User: What surface does this nanobody cover on its target, replication factor A protein 3 from Sistotremastrum?

Target: MAQIEDVRINGKMMGEYVGKIARMVGKVNRVVDRSAVFTTSDGMTISVTLLPDAKITDTIVEFVGQVVNDTTLKMLAVYNMGDDEDLLSVVDQTVELIHKPQFSNMFY

Starting nanobody: QVKLQESGGGLVQPGGSLRLSCASSVPVSGADLMGWYRQAPGKQRELVAGIFGNGGIYYADSVKGRFTISRDDAKNTVFLQMNSLTTEDTAVYYCNALIFSGNRLSLYWGQGTQVTVSS

A model of the two together, with the target as the first chain:
């Protein structure tokens, strides 16, 4: 269980992780009917199914959740990360690097 | 709290060299990634070079063969040697530390150092 919580992905990787738990940093655009419209670090728009007591106070968050399909994440936890949208490109470049074969054994 | 301080920027002619330094308040070998980013006017901040905690090194294609990243663990300092500079390398250069702490990702930035390549 702990190893699954350390896997950070971006939007284009979601299809490879269907049924698994992943961490995704992105921007919350709006919350509608217990769902968040969420822009992933690589710029894809997805839906995050929220827990009833989700506390989203910042524009940039990290969701931990189960990947339902390539456009939907089911929330398990959320961590507020501020409002600086420039963080997304930095995080995405980092996610892409940690998934490269020469570096992947350092992170998961 | 992590503090990063860049130095070594300045004005240089095309074809010239500069060496940037980043002093860290924490052991540089303890960060999962130490990196140099740059931001030119009107552009997004881009990763130029990075050094991982295990010593693995990344370079952006635009700087391969011209830039060298290194670290001195005893001095808690990361360096970026920049050779064969062109006007396209003009930017503010930022040192960055990425640290995974439990279930959280933490990014720390220096204040930046200006590099200007102009005749």
């Amino acid at each position: 269980m702990a190893q699954i919580e350390d896997v950070r992905i971006n939007g284009k990787m979601m299809g490879e992780y269907v049924g698994k738990i992943a961490r995704m940093v992105g921007k919350v655009n709006r919350v509608v009917d217990r769902s968040a419209v969420f822009t992933t670090s690589d710029g894809m728009t997805i839906s995050v199914t929220l827990l009833p007591d989700a506390k989203i106070t910042d524009t940039i968050v990290e969701f931990v959740g189960q990947v339902v399909n390539d456009t939907t994440l089911k929330m398990l936890a959320v961590y507020n990360m501020g409002d600086d949208e420039d963080l997304l490109s930095v995080v995405d470049q980092t996610v892409e690097l940690i998934h490269k074969p020469q570096f992947s054994n350092m992170f998961y | 709290q992590v503090k990063l301080q860049e130095s070594g920027g300045g004005l240089v002619q095309p074809g010239g060299s500069l060496r940037l330094s980043c002093a860290s308040s924490v052991p540089v070998s303890g960060a999962d990634l130490m990196g140099w980013y740059r931001q030119a006017p009107g552009k997004q901040r881009e990763l130029v070079a990075g050094i991982f905690g295990n010593g693995g090194i990344y370079y952006a294609d635009s700087v391969k063969g011209r830039f060298t990243i290194s670290r001195d663990d005893a001095k808690n300092t990361v360096f970026l040697q920049m050779n064969s500079l062109t006007t396209e390398d003009t930017a503010v250069y930022y040192c960055n530390a990425l640290i995974f702490s439990g279930n959280r990702l933490s990014l720390y930035w220096g204040q930046g150092t200006q590099v200007t390549v102009s005749s």

Model: It covers a largely hydrophobic helical face running from L87 to L97, the loop bearing F103, M106 and F107, and a more polar patch around R8, R23 and Y79. Numbering is sequential along each chain, not an antibody scheme. All structures and changes in binding described here are predictions, not measurements. Each variant is built on and compared with the best design so far, called the reference.

User: What does F52R do in the binder's CDR2?

Model: It scores below the reference. F52 sits against the target's L97, F103, M106 and F107, whereas the arginine variant cannot be placed reliably. A charged side chain probably suits this oily patch poorly.

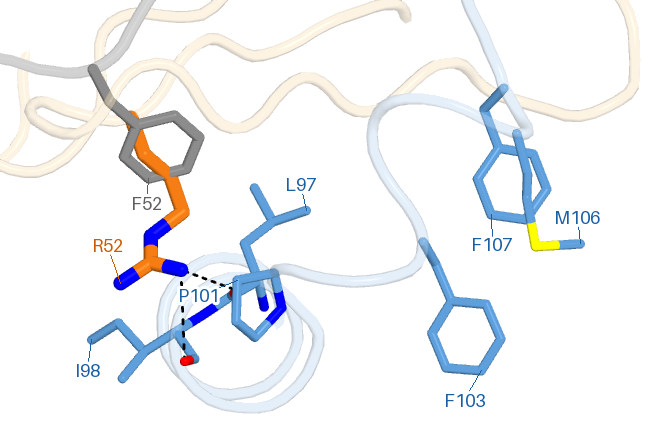
F52R near target L97, F103, M106 and F107, with the old side chain gray, the new one orange and target residues blue. Dashes in these pictures mark polar contacts in a single prediction; only those that persist from model to model count as bonds in the text.

User: And G102P in CDR3?

Model: It ranks about the same, so the reference stands. Neither residue keeps a contact with the target. The binder's neighboring N103 loses a backbone hydrogen bond to target R23, apparently at little cost.

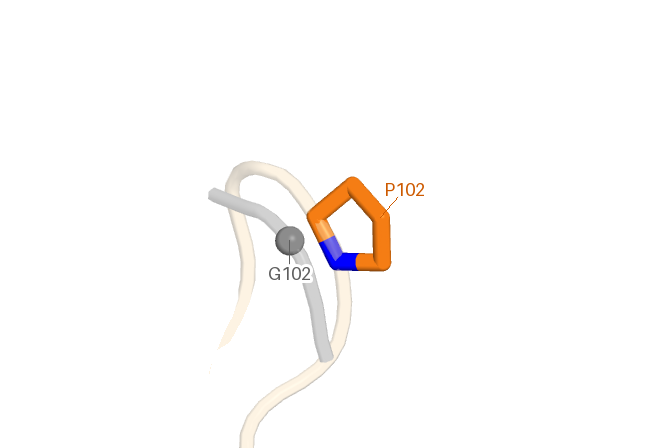
G102P, with no target residue close enough to draw.

User: What about N54D in CDR2?

Model: The score is essentially unchanged, and N54 stays. Both side chains rest on target M106, so their similar shape may matter more here than their charge.

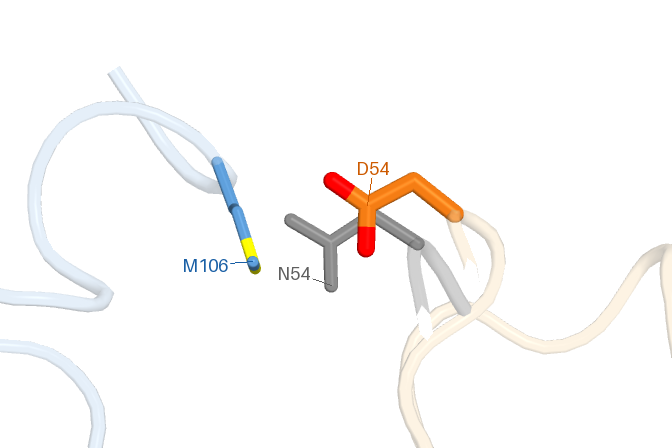
N54D beside target M106.

User: How does R104S in CDR3 fare?

Model: It scores level with the reference and is not kept. Arginine's packing against target Y79 gives way to a backbone hydrogen bond with R8, and binder G102 gains one with target R23. These changes may offset each other.

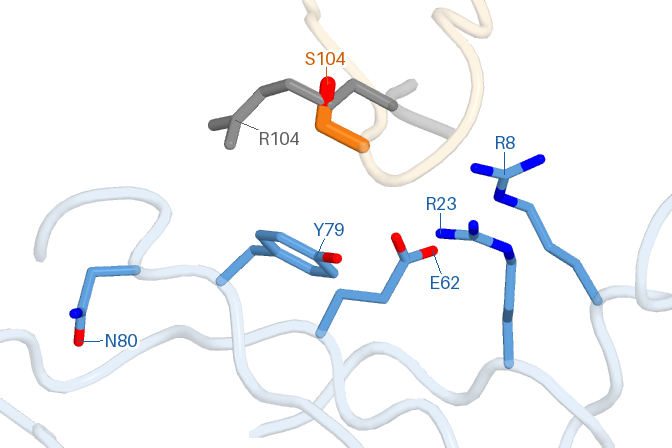
R104S with target R8, R23 and Y79.

User: What happens with Y58V in CDR2?

Model: The variant is a poorer predicted binder. Y58 lies against target L97, and with valine no dependable pose emerges. The shorter side chain may cover the helix less well.

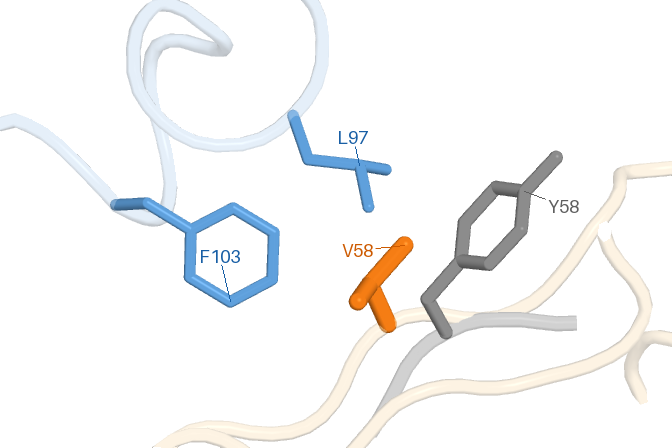
Y58V near target L97 and F103.

User: And L107E in CDR3?

Model: It ranks worse. Leucine meets the target's L87 and V90, while the glutamate variant's placement is uncertain. Burying a carboxylate against those hydrocarbon side chains is likely to be costly.

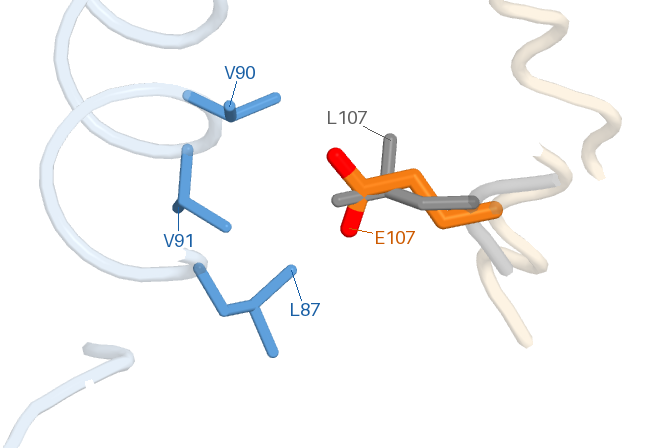
L107E overlaid on the earlier design's pose, with target L87, V90 and V91.

User: What does G56A in CDR2 do?

Model: It scores far above the reference and takes its place. Glycine has no lasting contact, but alanine reaches target F103 and M106, plausibly filling a small hydrophobic gap with its methyl group. Elsewhere, binder F100 swaps packing against target R8 for a backbone hydrogen bond to it, and also meets I98.

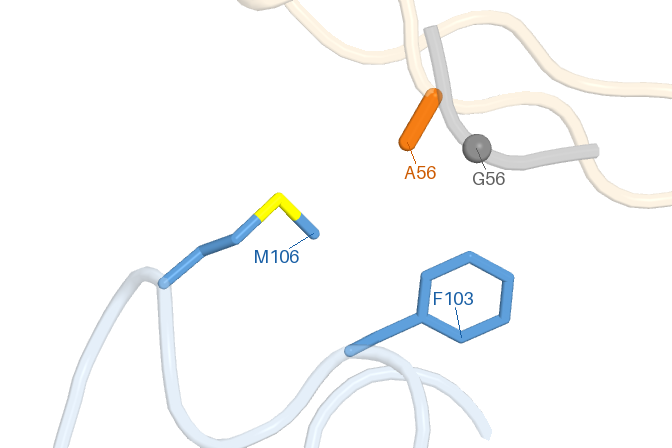
G56A beside target F103 and M106.

User: With A56 in place, what about R104D in CDR3?

Model: It ranks far worse. R104 lies against target Y79 and hydrogen bonds to the backbone of N80, whereas aspartate only grazes R8. Binder F100 also loses its newly gained contacts. Since serine is tolerated in the starting design, the negative charge may matter more than the missing arginine, though the backgrounds differ.

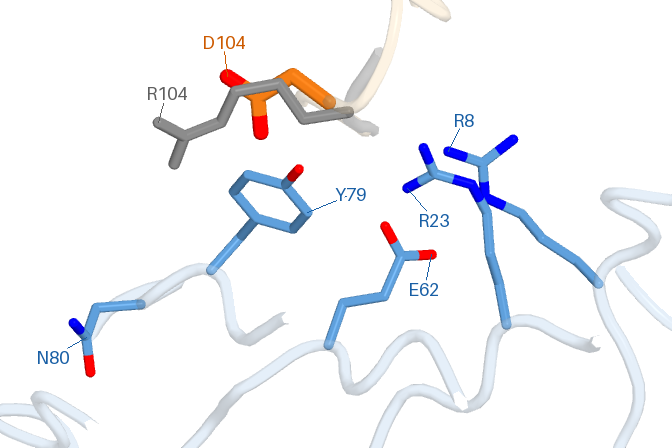
R104D with target R8, E62, Y79 and N80.

User: How does Y58V fare on this reference?

Model: It is far inferior by the score. Valine touches target L97 and F103 just as tyrosine does, so the local partners do not explain the drop. Binder F100 loses its hold on target R8 and I98, which suggests an effect beyond CDR2.

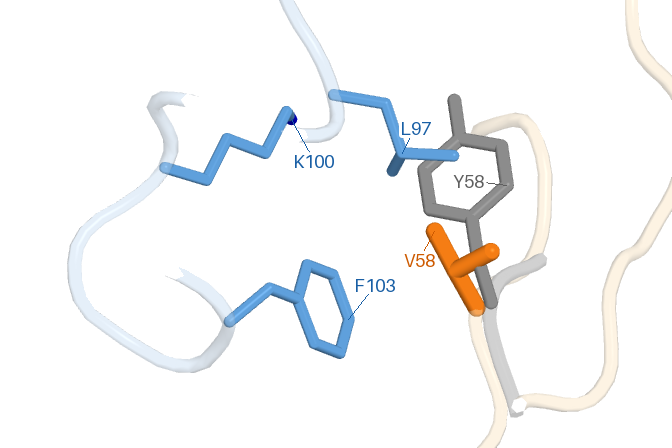
Y58V with target L97, K100 and F103.

User: And F52I in CDR2?

Model: This variant scores below the reference. Isoleucine keeps target L97 and adds I98, but gives up F103, M106 and F107. The nanobody shifts, and its framework Y37 moves from target V90 to Q93. Taken with the arginine result, this suggests that the broad aromatic ring matters beyond hydrophobicity alone.

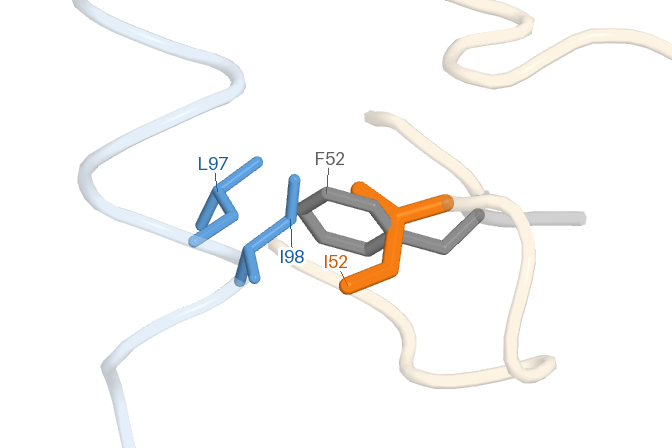
F52I near target L97 and I98, with the old binder overlaid on the new pose.

User: What happens with D32Y in CDR1?

Model: It gives a far better predicted binder, which becomes the reference. Aspartate has no stable partner, while tyrosine settles against target T94, as does the binder's adjacent L33. The pose moves: framework Y37 leaves target V90 to hydrogen bond with Q93, and binder Q44 and R45 lose their contacts with target S89 and Q93. An uncharged ring probably suits this helical face better, though the repositioning may contribute too.

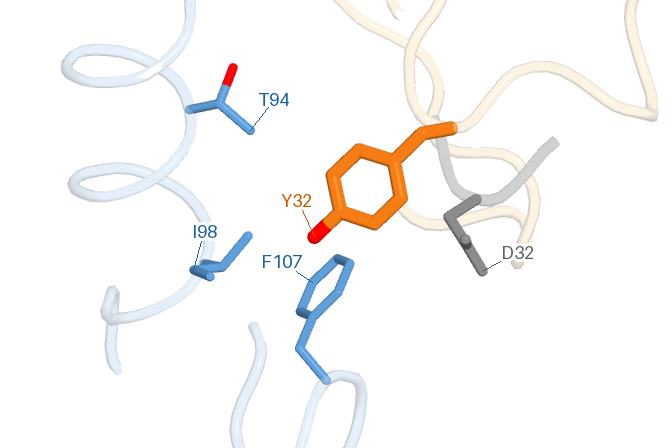
D32Y with target T94, I98 and F107.

User: What about L107D in CDR3?

Model: It is inferior by the score. Leucine now contacts target D86, L87 and V90, and aspartate keeps only L87 and V90. The salt bridge from binder R45 to target D86 disappears, as do binder Y37's contacts with Q93. As with glutamate, an acid seems ill suited to a hydrophobic spot beside another acid.

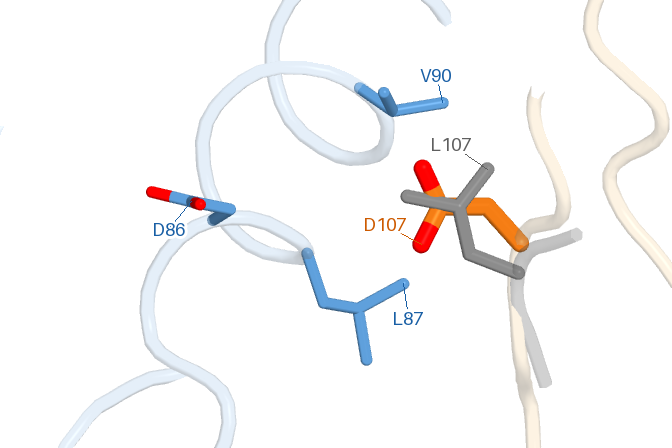
L107D beside target D86, L87 and V90.

User: How does I57T in CDR2 fare?

Model: It ranks worse. Isoleucine only brushes target Q102 and F103, and threonine just F103. The cost may be indirect, since binder N54 loses a hydrogen bond to the backbone of target M106 and binder A56 loses contact with target F107.

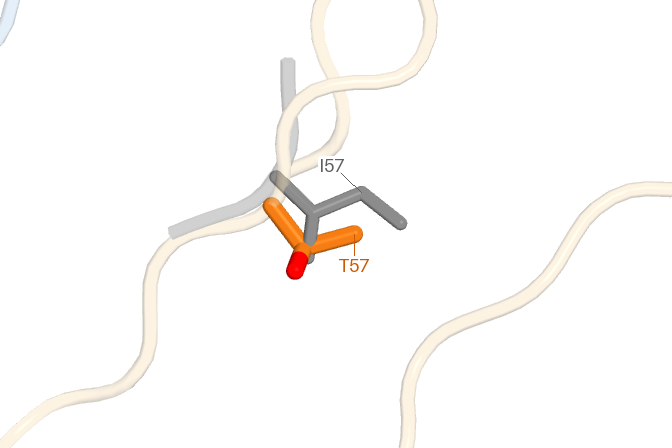
I57T, with no target residue near enough to show.

User: And L105F in CDR3?

Model: It scores above the reference and is carried forward with A56 and Y32. Leucine touches target M81 and L87. Phenylalanine keeps both and extends to R8, V25 and V91, so the larger ring seems to fill more of the mostly hydrophobic space between helix and strands.

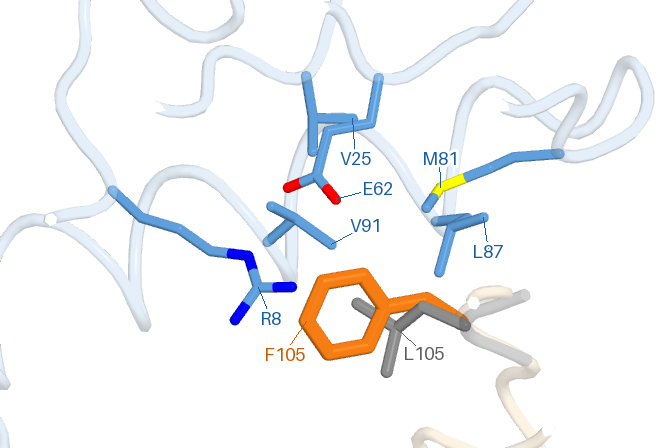
L105F among target R8, V25, M81, L87 and V91.

User: What does L98N in CDR3 do?

Model: The result is a far poorer predicted binder. Leucine rests on target V90 and T94, while asparagine only skims R8 and T94. The nanobody shifts, and its Y32 and L33 both leave T94. A polar amide probably cannot replace the nonpolar packing that supports this pose.

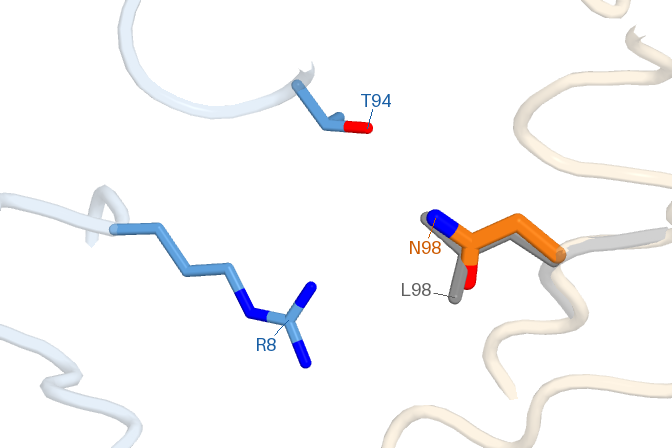
L98N near target R8 and T94, with the old binder overlaid on the new pose.

User: What about L33G in CDR1?

Model: It scores far below the reference. Leucine's contact with target T94 vanishes, and glycine makes no steady one of its own. Binder F52, Y58 and L98 also lose target I98, K100 and T94, respectively. Removing the side chain may both leave a gap and loosen the loop.

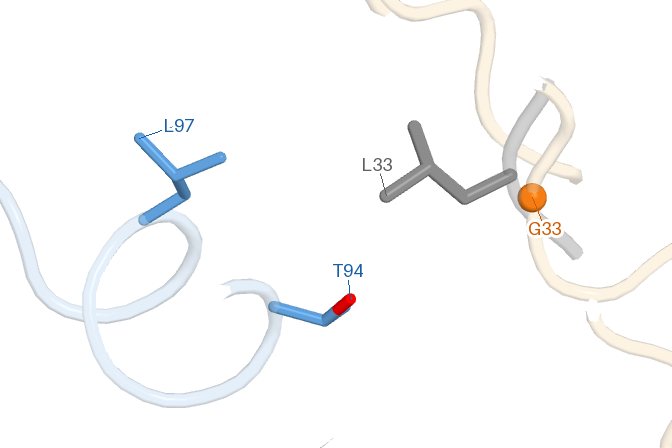
L33G beside target T94 and L97.

User: And I57T, now that F105 is present?

Model: It ranks about level, so I57 stays. Either residue lightly touches target Q102 and F103. Binder F52 trades target T94 for F103, binder L98 gains V91, and binder N54 again loses its bond to M106. The contacts do not clearly explain why this mutation costs something in only one background.

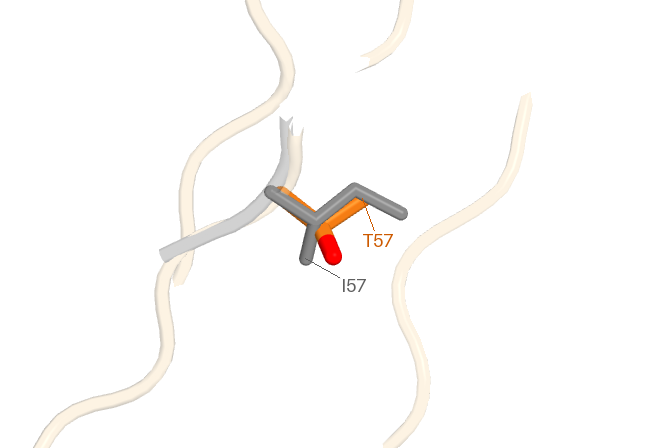
I57T, with no target residue within drawing distance.

User: Which design is best overall?

Model: The one carrying D32Y, G56A and L105F, which ranks far better than the start and has a confidently predicted interface.

Final nanobody: QVKLQESGGGLVQPGGSLRLSCASSVPVSGAYLMGWYRQAPGKQRELVAGIFGNGAIYYADSVKGRFTISRDDAKNTVFLQMNSLTTEDTAVYYCNALIFSGNRFSLYWGQGTQVTVSS

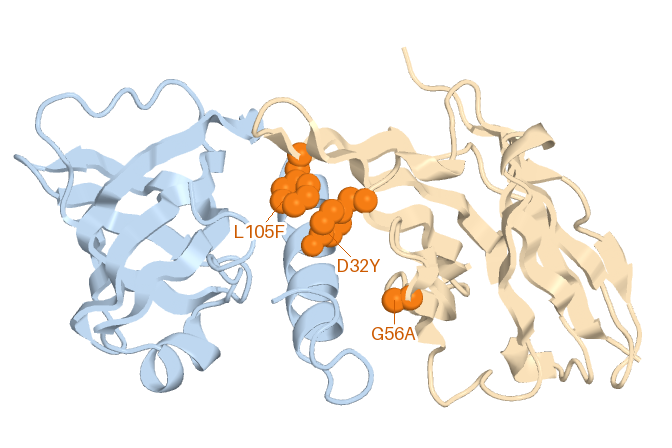
The final complex, with the target pale blue, the binder pale orange and the side chains changed by D32Y, G56A and L105F as orange spheres.

User: What does this target want from a binder?

Model: The predictions favor broad hydrophobic coverage of its helix. The binder's Y32, L33 and L98 gather around target T94, L107 covers L87 and V90, and the ring of F105 reaches toward the strands. In CDR2, they favor aromatic F52 and Y58 over target L97, and alanine over glycine at position 56, facing target F103, M106 and F107.

Polar contacts complete the modelled interface: binder Y37 with target Q93, binder R45 and W109 with target D86, and binder R104 with target D58. However, every retained mutation adds nonpolar packing.

The predictions argue against acidic residues at binder positions 104 and 107, replacing the rings at 52 and 58, making 98 polar, or removing the side chain at 33.